# Reading a nanobody's interface with HigA

The starting design is a nanobody that sits across the N-terminal loop and neighbouring helices of its target, a bacterial addiction module antidote protein of the HigA family.

Starting design: QVQLVESGGSLVQPGGSLRLSCAASGRTSNIEIVGWFRQAPGKEREFVAAIYFLLGKTNYADSAKGRFTLSRDNTKNTVYLQMNSLKPDDTAVYYCAASDIYSRSVGEDYFDYWGQGTQVTVSS

Target: MSLRDPTRRPTHPGAVLREDVFPELGMTQTEFAKRLLVSRLTVSELLHEKRGLSTELAARIARLTNTTPQSWLRMQEALDLWRVHQNRQQLAQIKPLAVAG

Predicted starting complex, target first:
């Protein structure tokens, strides 16, 4: 039986990078961006939770950190769905299809 | 869908040790977090410890730090909670919980799957 509260904001992947990954690396944001082959701005926005993870960015991070893209993308998906839930009144206008039963 | 089964709960004397096991079955490849919670009679269920599969890190409640150790055996889909220096205050039903989604927060509402619990009693 699940106790998950859908109103709680899920962890942003940038927070995991900032708090759990980056401190162990001993490198600058510029060096991190260079290793990911992305701009420094991309890394900065991600670490400040101003940018989400695309599939490609998740794959680059997973490759660099020896993790899997799926773990990162599940975090991002949860966050995206939470944001949709916060605006769920617009979804109420869409009626579910009737299922013959 | 993941099923969790706890084992290892027992009666022990103060100062003793126990190892609890949490065996997972079903769609276990997506599990990101396994945590332990406990509930003493008349109290709310409280967080004890969690292991995060993404980076292999652990998180312990203050009451568990220094006495309890989490580990896992990926070949058996099992997480262990080694509890040392047990005190009467550790008496509770211990529950294993799991989530498919990494979360830095450890409240009950971040876990989707729960076991039925195993009783630990610390008494002379």
């Amino acid at each position: 039986m699940s106790l998950r509260d859908p109103t709680r904001r899920p962890t942003h992947p940038g927070a995991v990078l900032r708090e759990d990954v980056f401190p162990e690396l001993g490198m600058t944001q510029t060096e991190f961006a260079k290793r990911l082959l992305v701009s420094r701005l991309t890394v900065s926005e991600l670490l400040h939770e101003k940018r989400g993870l695309s599939t490609e960015l998740a794959a680059r991070i997973a490759r660099l950190t020896n993790t899997t893209p799926q773990s990162w993308l599940r975090m991002q998906e949860a966050l995206d769905l939470w944001r949709v839930h916060q605006n769920r009144q617009q979804l109420a206008q869409i009626k579910p299809l009737a299922v013959a039963g | 869908q993941v099923q969790l089964v706890e084992s290892g709960g027992s009666l022990v004397q103060p100062g003793g040790s126990l190892r609890l096991s949490c065996a997972a079955s079903g769609r276990t490849s997506n599990i990101e977090i396994v945590g332990w919670f406990r509930q003493a009679p008349g109290k709310e269920r409280e967080f004890v410890a969690a292991i995060y599969f993404l980076l292999g890190k652990t998180n312990y409640a203050d009451s568990a730090k220094g006495r309890f150790t989490l580990s896992r055996d990926n070949t058996k889909n099992t997480v262990y909670l080694q509890m040392n220096s047990l005190k009467p205050d550790d008496t509770a039903v211990y529950y294993c919980a799991a989530s498919d989604i990494y979360s830095r927060s450890v409240g009950e509402d971040y876990f989707d799957y729960w076991g039925q619990g195993t009783q630990v009693t610390v008494s002379s």

Numbering is sequential along each chain, not by an antibody scheme. The binder's CDR3 follows the target's loop from Leu3 to Thr11 and reaches the helices. CDR2 rests against target Asp20, Val21, Thr67 and Trp72, while CDR1 meets target Ser71 and Arg74. All structures and binding effects here are computed estimates that experiments would have to confirm.

## CDR3 and the target's N-terminal loop

Binder Ser105 has no steady contact with the target. What does the negative charge of S105D do?

Prediction: The mutant ranks about the same and is not kept. Asp105 finds no steady partner either, although a few contacts appear elsewhere.

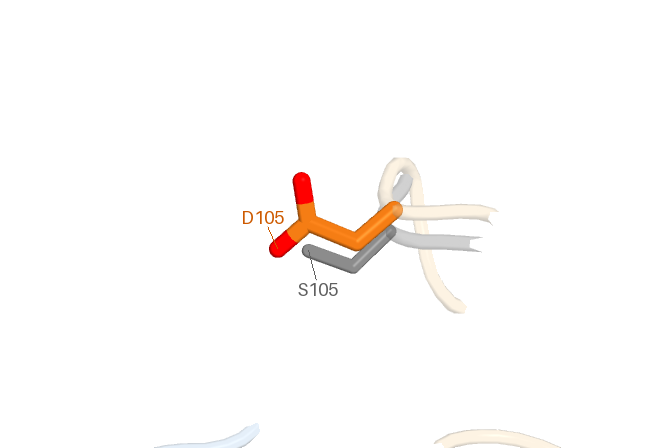
S105D, with the old side chain gray and the new one orange; target residues, otherwise blue, are too distant to be drawn. Dashes in these pictures mark polar contacts in a single prediction; some don't hold up in repeat predictions, and the text doesn't count them.

Binder Ser99 hydrogen-bonds to target Arg4. How does the hydrophobic replacement S99I fare?

Prediction: It ranks far worse, and the binder cannot be placed with confidence. Isoleucine has no hydroxyl to offer, and its branched bulk may crowd the loop.

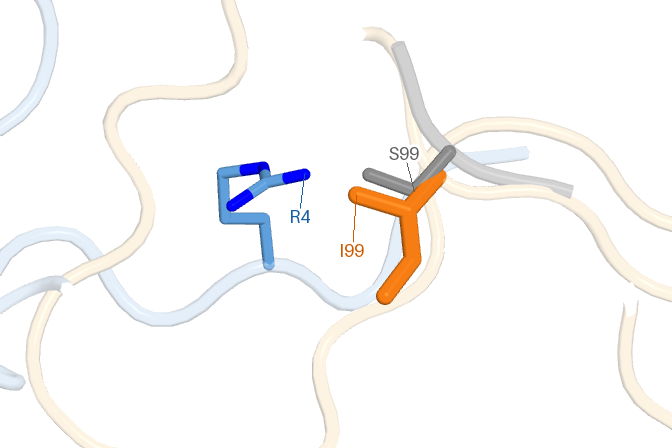
S99I laid onto the earlier design's pose, beside target Arg4.

Binder Ser103 only grazes target Thr11. What follows when S103Y puts a ring there?

Prediction: The modelled interaction gets stronger, and this mutant becomes the parent sequence. Tyr103 lies against target Arg8, Arg9 and Pro10, while binder Tyr102 gains backbone hydrogen bonds with target Thr11. The broad ring probably steadies this stretch of loop, outweighing some lost CDR1 contacts.

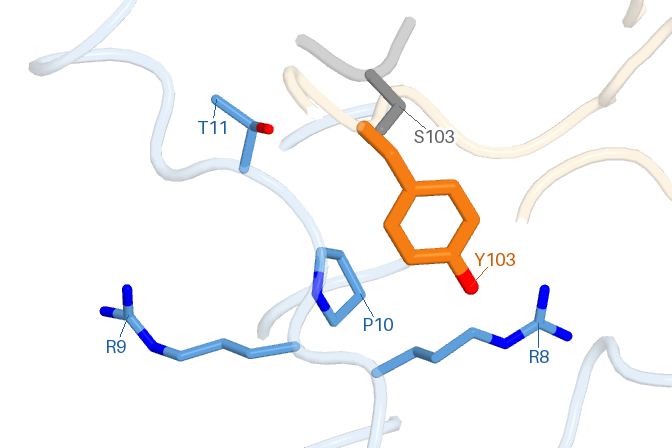
S103Y with target Arg8, Arg9, Pro10 and Thr11.

## CDR1, CDR2 and the end of CDR3

Binder Glu32 forms a salt bridge with target Arg74, Leu55 touches target Val21, Tyr110 rests on target Arg8, and Phe111 has no steady partner. What comes of combining E32M, L55D, Y110D and F111H?

Prediction: A far weaker binder is expected, with no reliable binding arrangement. Removing a salt bridge and putting a charge beside a valine are plausible costs, but no single replacement can be blamed.

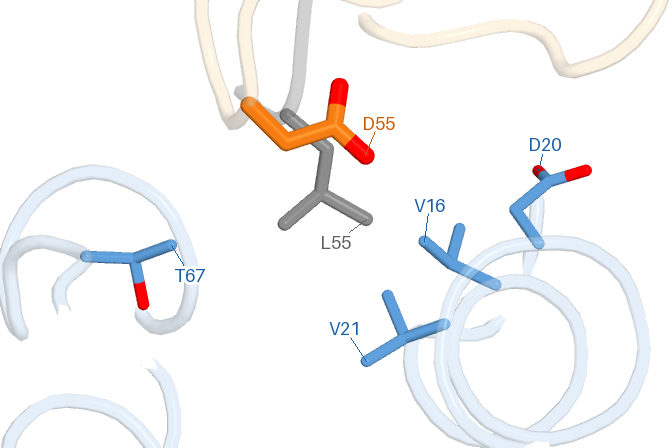
L55D with target Val16, Asp20, Val21 and Thr67.

Binder Asn30 brushes target Arg74, and binder Asp112 hydrogen-bonds to target Ser2. What if N30G and D112G remove both side chains?

Prediction: Predicted affinity rises, and both replacements enter the parent sequence. The glycines make only marginal contact, but binder Ile101 now reaches target Ala78, Tyr103 hydrogen-bonds to target Arg4, and Asp109 pairs backbones with target Asp5. Added flexibility at either position may let the loops settle.

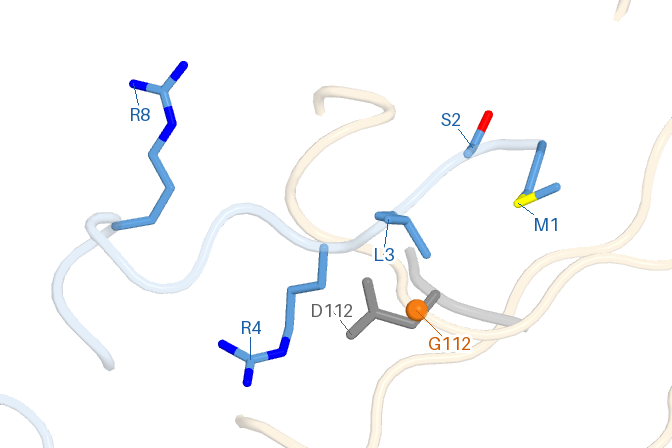
D112G with target Met1, Ser2, Leu3, Arg4 and Arg8.

Binder Gly30 skims target Arg74, Glu32 pairs with that arginine, and Leu54 touches target Thr67 and Trp72. Binder Arg104 contacts target Thr11 and Glu19 and forms a salt bridge with Asp20. Where do G30A, E32K, L54I and R104S lead?

Prediction: The modelled interaction gets much weaker. Ala30 has no steady contact, Ile54 shifts to target Ser71, Trp72 and Met75, and Ser104 hydrogen-bonds to target Thr11. Both salt bridges vanish and Lys32 faces a like charge in target Arg74, so poorer charge matching is a likely cause.

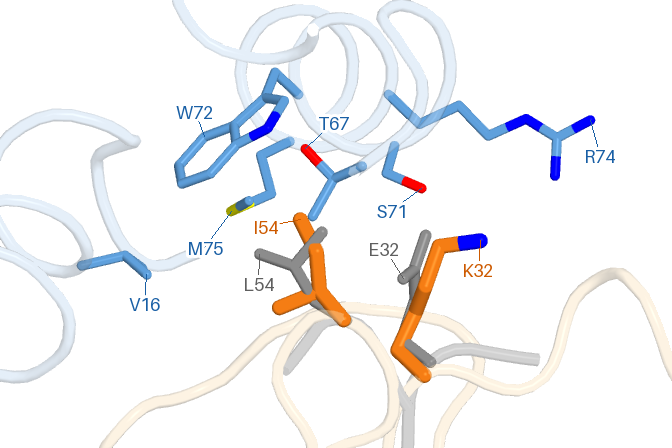
L54I and E32K with target Thr67, Ser71, Trp72, Arg74 and Met75.

## Around target Arg8 and Asp20

Binder Tyr110 lies against target Arg8. What does the larger ring of Y110W change?

Prediction: This mutant ranks worse. Trp110 still covers target Arg8, while binder Tyr102 loses a hydrogen bond to target Thr11 and some packing is gained elsewhere. These contacts do not clearly explain the decline.

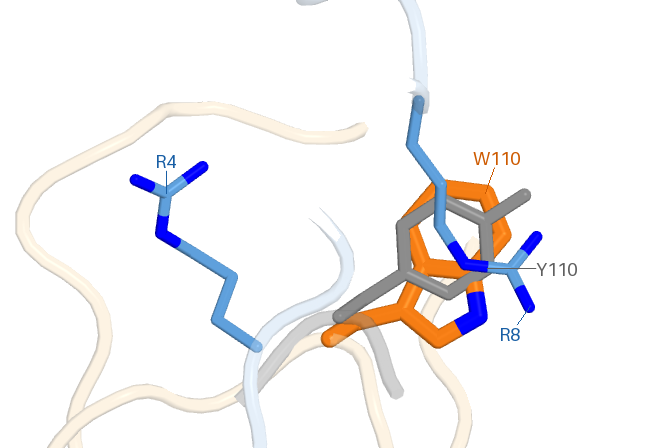
Y110W with target Arg4 and Arg8.

And if Y110D offers target Arg8 a carboxylate in place of that tyrosine ring?

Prediction: Predicted affinity is about unchanged, so the parent sequence keeps tyrosine. Asp110 stays against target Arg8 and adds a salt bridge, but binder Tyr103 loses touch with target Arg9. Gains and losses may cancel.

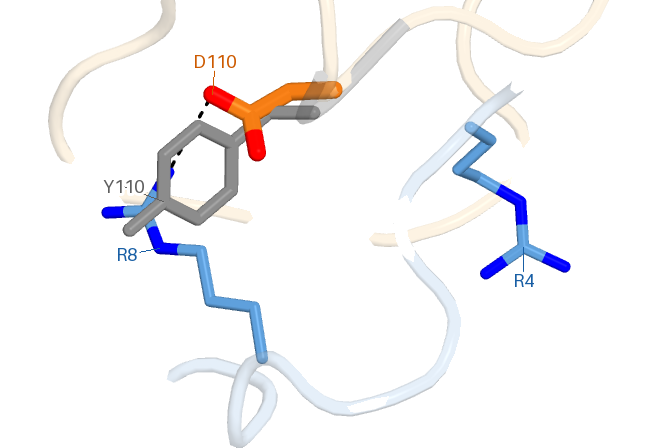
Y110D with target Arg4 and Arg8.

Binder Gly107 makes no lasting target contact. What is the effect of G107R?

Prediction: The mutant is expected to be a weaker binder. Arg107 sits near target Arg8, and binder Tyr103 lets go of target Arg4. Uncompensated repulsion between the arginines may disturb the loop.

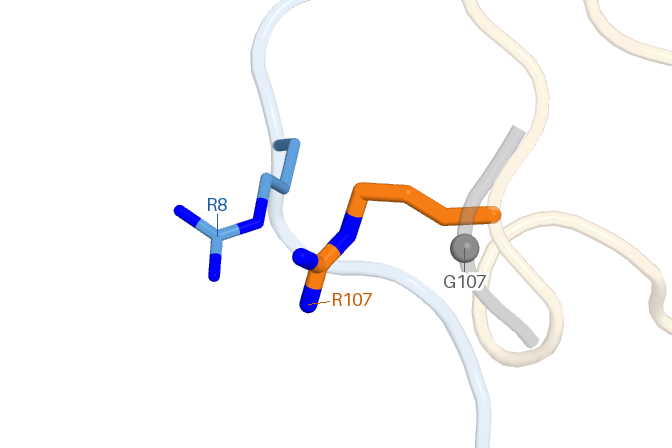
G107R with target Arg8.

Binder Glu32 and Lys57 form salt bridges with target Arg74 and Asp20, respectively. Binder Leu55 lightly meets the patch around target Asp20 and Val21, and Phe111 skims the target's N-terminus. How do E32T, L55D, K57V and F111L fare together?

Prediction: They rank far worse, giving no trustworthy model of the complex. Losing both bridging side chains while bringing an acid near target Asp20 probably hurts, though the effects are not separated.

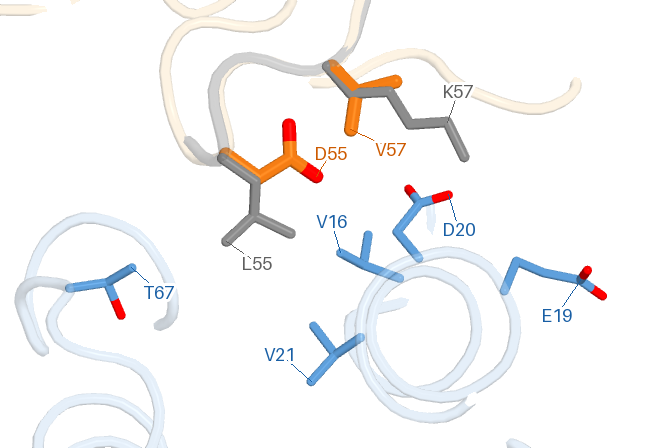
L55D and K57V laid onto the earlier design's pose, with target Val16, Glu19, Asp20, Val21 and Thr67.

Binder Phe111 has only glancing contact with target Ser2, Leu3 and Arg4. What happens with F111P alone?

Prediction: Predicted affinity falls sharply. Pro111 just reaches target Arg8, and binder Tyr103 loses its contacts with target Arg4 and Arg9. Phenylalanine may support the shape of CDR3 in a way that proline, with its constrained backbone, cannot.

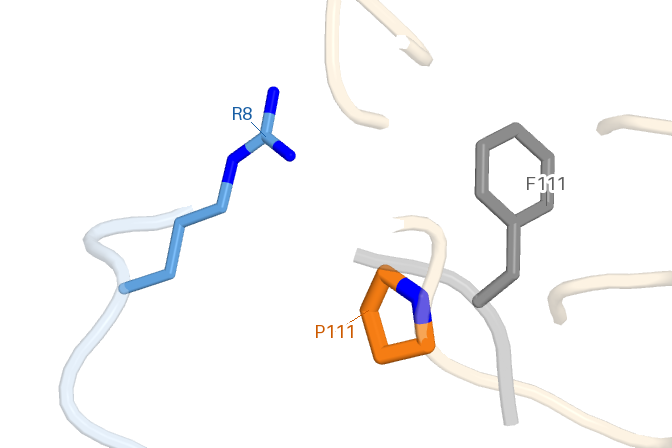
F111P with target Arg8.

Binder Asp100, Ser105 and Gly107 lack steady partners, while Tyr110 rests on target Arg8. What do D100E, S105D, G107R and Y110D do as a group?

Prediction: The modelled interaction gets stronger, and all four join the parent sequence. Three converge on target Arg8: Asp105 makes a backbone hydrogen bond, Arg107 lies against it despite the like charge, and Asp110 forms a salt bridge. Glu100 grazes target Met1.

The new acids may offset the charge of Arg107, which was unfavorable alone. S105D and Y110D were each neutral earlier and D100E has no separate test, so the credit belongs to the combination.

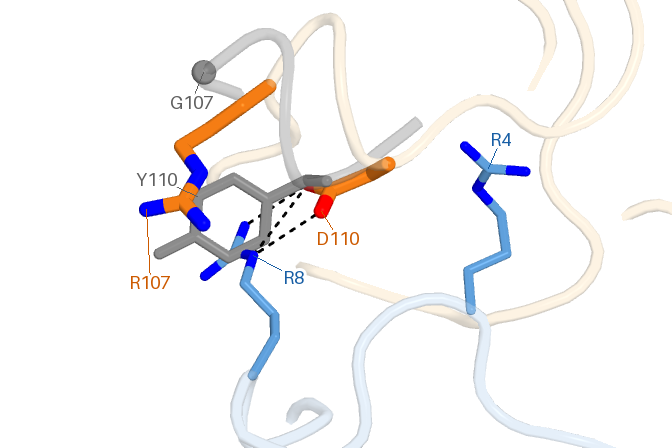
Y110D and G107R with target Arg4 and Arg8.

## The middle of CDR3 and the target's helices

Binder Ile101 touches target Met1, Leu3, Pro10 and Ala78, and Tyr102 contacts target Thr11, Val16 and Met75. Binder Tyr103 covers target Arg8 through Pro10, while Phe111 brushes target Arg4. What results from I101G, Y102F, Y103F and F111L?

Prediction: A much weaker binder is expected. Gly101 and Leu111 scarcely reach target Arg4, Phe102 preserves the tyrosine's contacts, and Phe103 loses target Arg9. The missing isoleucine packing is a likely cost, although this mutant does not isolate it.

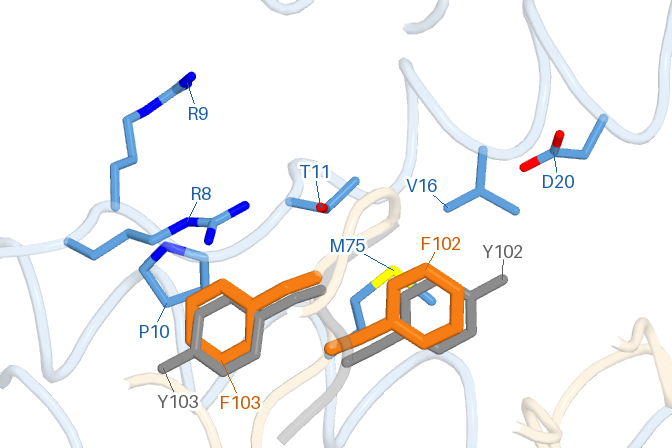
Y102F and Y103F with target Arg8 through Thr11, Val16, Asp20 and Met75.

Binder Glu32 pairs with target Arg74, and Tyr103 spans target Arg8 through Pro10. What if E32K reverses the charge while Y103F removes the hydroxyl?

Prediction: Predicted affinity falls. Phe103 keeps the same packing partners, whereas Lys32 hardly meets target Arg74. This points toward the lost salt bridge, without excluding a role for the hydroxyl.

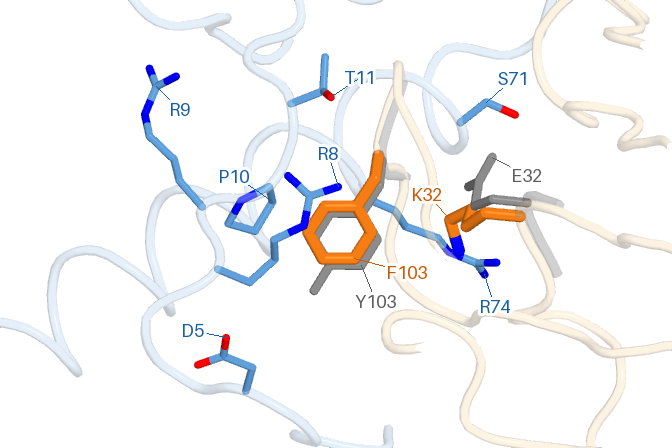
Y103F and E32K with target Arg8, Arg9, Pro10, Ser71 and Arg74.

Binder Ser29 makes a backbone hydrogen bond to target Arg74, and Leu55 rests on target Asp20 and Val21. Binder Tyr103 lies along target Arg8 through Pro10, and Gly112 grazes target Arg4. How do S29R, L55M, Y103H and G112A compare?

Prediction: The mutant ranks far worse. Arg29 keeps the backbone bond, Met55 touches target Val21 and Thr67, and Ala112 meets target Arg4. His103 hydrogen-bonds to target Arg8 but loses Arg9. A smaller ring and extra positive charge near target Arg74 may contribute, but the contacts hardly explain so large a drop.

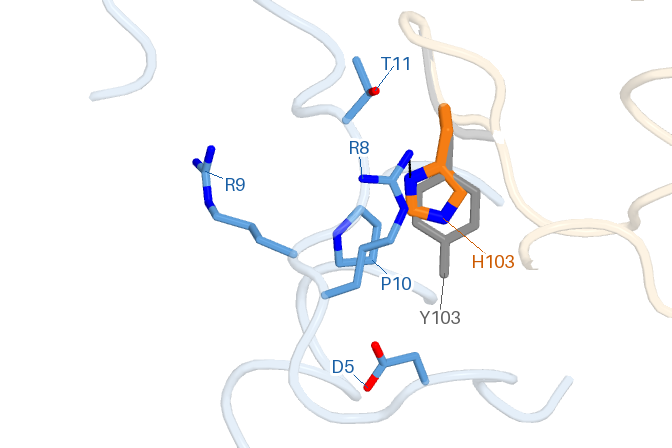
Y103H with target Asp5 and Arg8 through Thr11.

Binder Glu100 just reaches target Met1, and Asp105 has a backbone hydrogen bond to target Arg8. What do E100G and D105F bring?

Prediction: The modelled interaction gets weaker. Both contacts persist, though binder Tyr103 slips off target Arg9. Removing two acids may leave CDR3, which now carries Arg107, less suited to this arginine-rich loop.

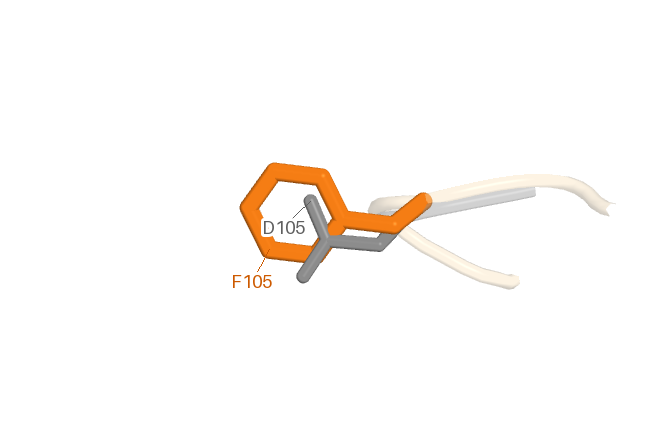
D105F, with no target residue close enough to be drawn.

Binder Leu54 sits against target Thr67 and Trp72. How does the aromatic replacement L54F rank?

Prediction: It ranks worse. Phe54 adds contacts with target Val16, Ser71 and Met75, but binder Leu55 leaves target Asp20 and Val21, and binder Ser29 loses its bond to target Arg74. The ring seems to gain its own contacts by displacing others.

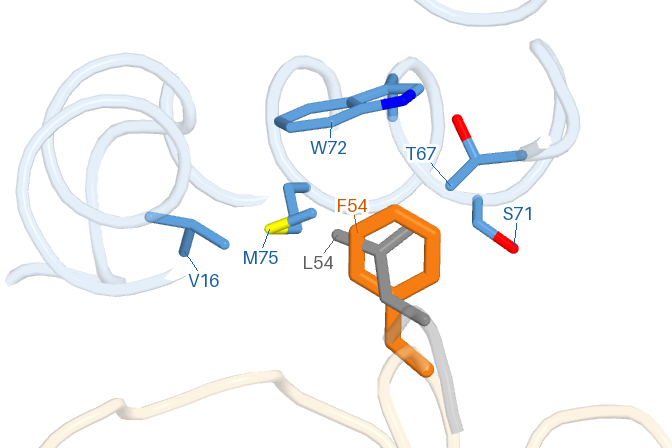
L54F with target Val16, Thr67, Ser71, Trp72 and Met75.

## The whole interface

The best design carries N30G, D100E, S103Y, S105D, G107R, Y110D and D112G. It ranks far better than the start, and its interface is predicted with confidence.

Final design: QVQLVESGGSLVQPGGSLRLSCAASGRTSGIEIVGWFRQAPGKEREFVAAIYFLLGKTNYADSAKGRFTLSRDNTKNTVYLQMNSLKPDDTAVYYCAASEIYYRDVREDDFGYWGQGTQVTVSS

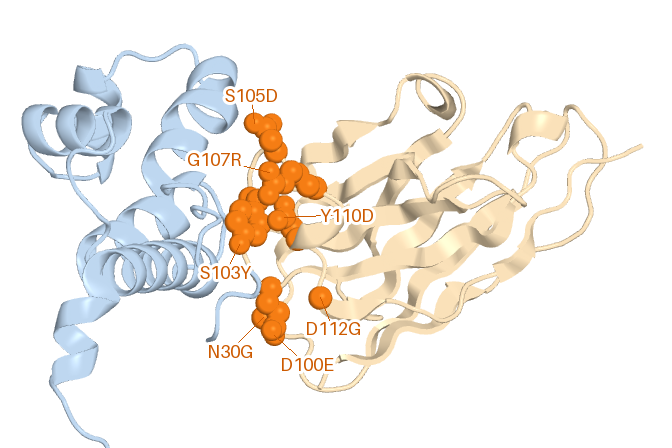
The final complex, with the target pale blue, the binder pale orange and side chains that differ from the start as orange spheres.

The predictions favor a binder whose CDR3 fits closely along the target's N-terminal loop and adjoining helices. Hydrophobic Ile101 spans loop and helix, aromatic Tyr102 pairs backbones with target Thr11, and a broad ring at 103 covers target Arg8 through Pro10. S103Y is the only gain traced to a single replacement. Glycines at binder positions 30 and 112 are favored as a pair, and acids at 100, 105 and 110 as a group with Arg107.

On the helices, the models favor complementary charges: binder Glu32 opposite target Arg74, and binder Lys57 and Arg104 opposite target Asp20. The evidence for these, and for leucine at binder position 55, comes from combined replacements. At binder position 54, leucine is preferred to phenylalanine.

The predictions argue against breaking those salt bridges, putting an acid at binder position 55, or adding Arg107 alone. They also disfavor isoleucine in place of binder Ser99, tryptophan at 110 and proline in place of Phe111. A side chain with little target contact can still matter, and one that touches more of the target can still lower predicted affinity.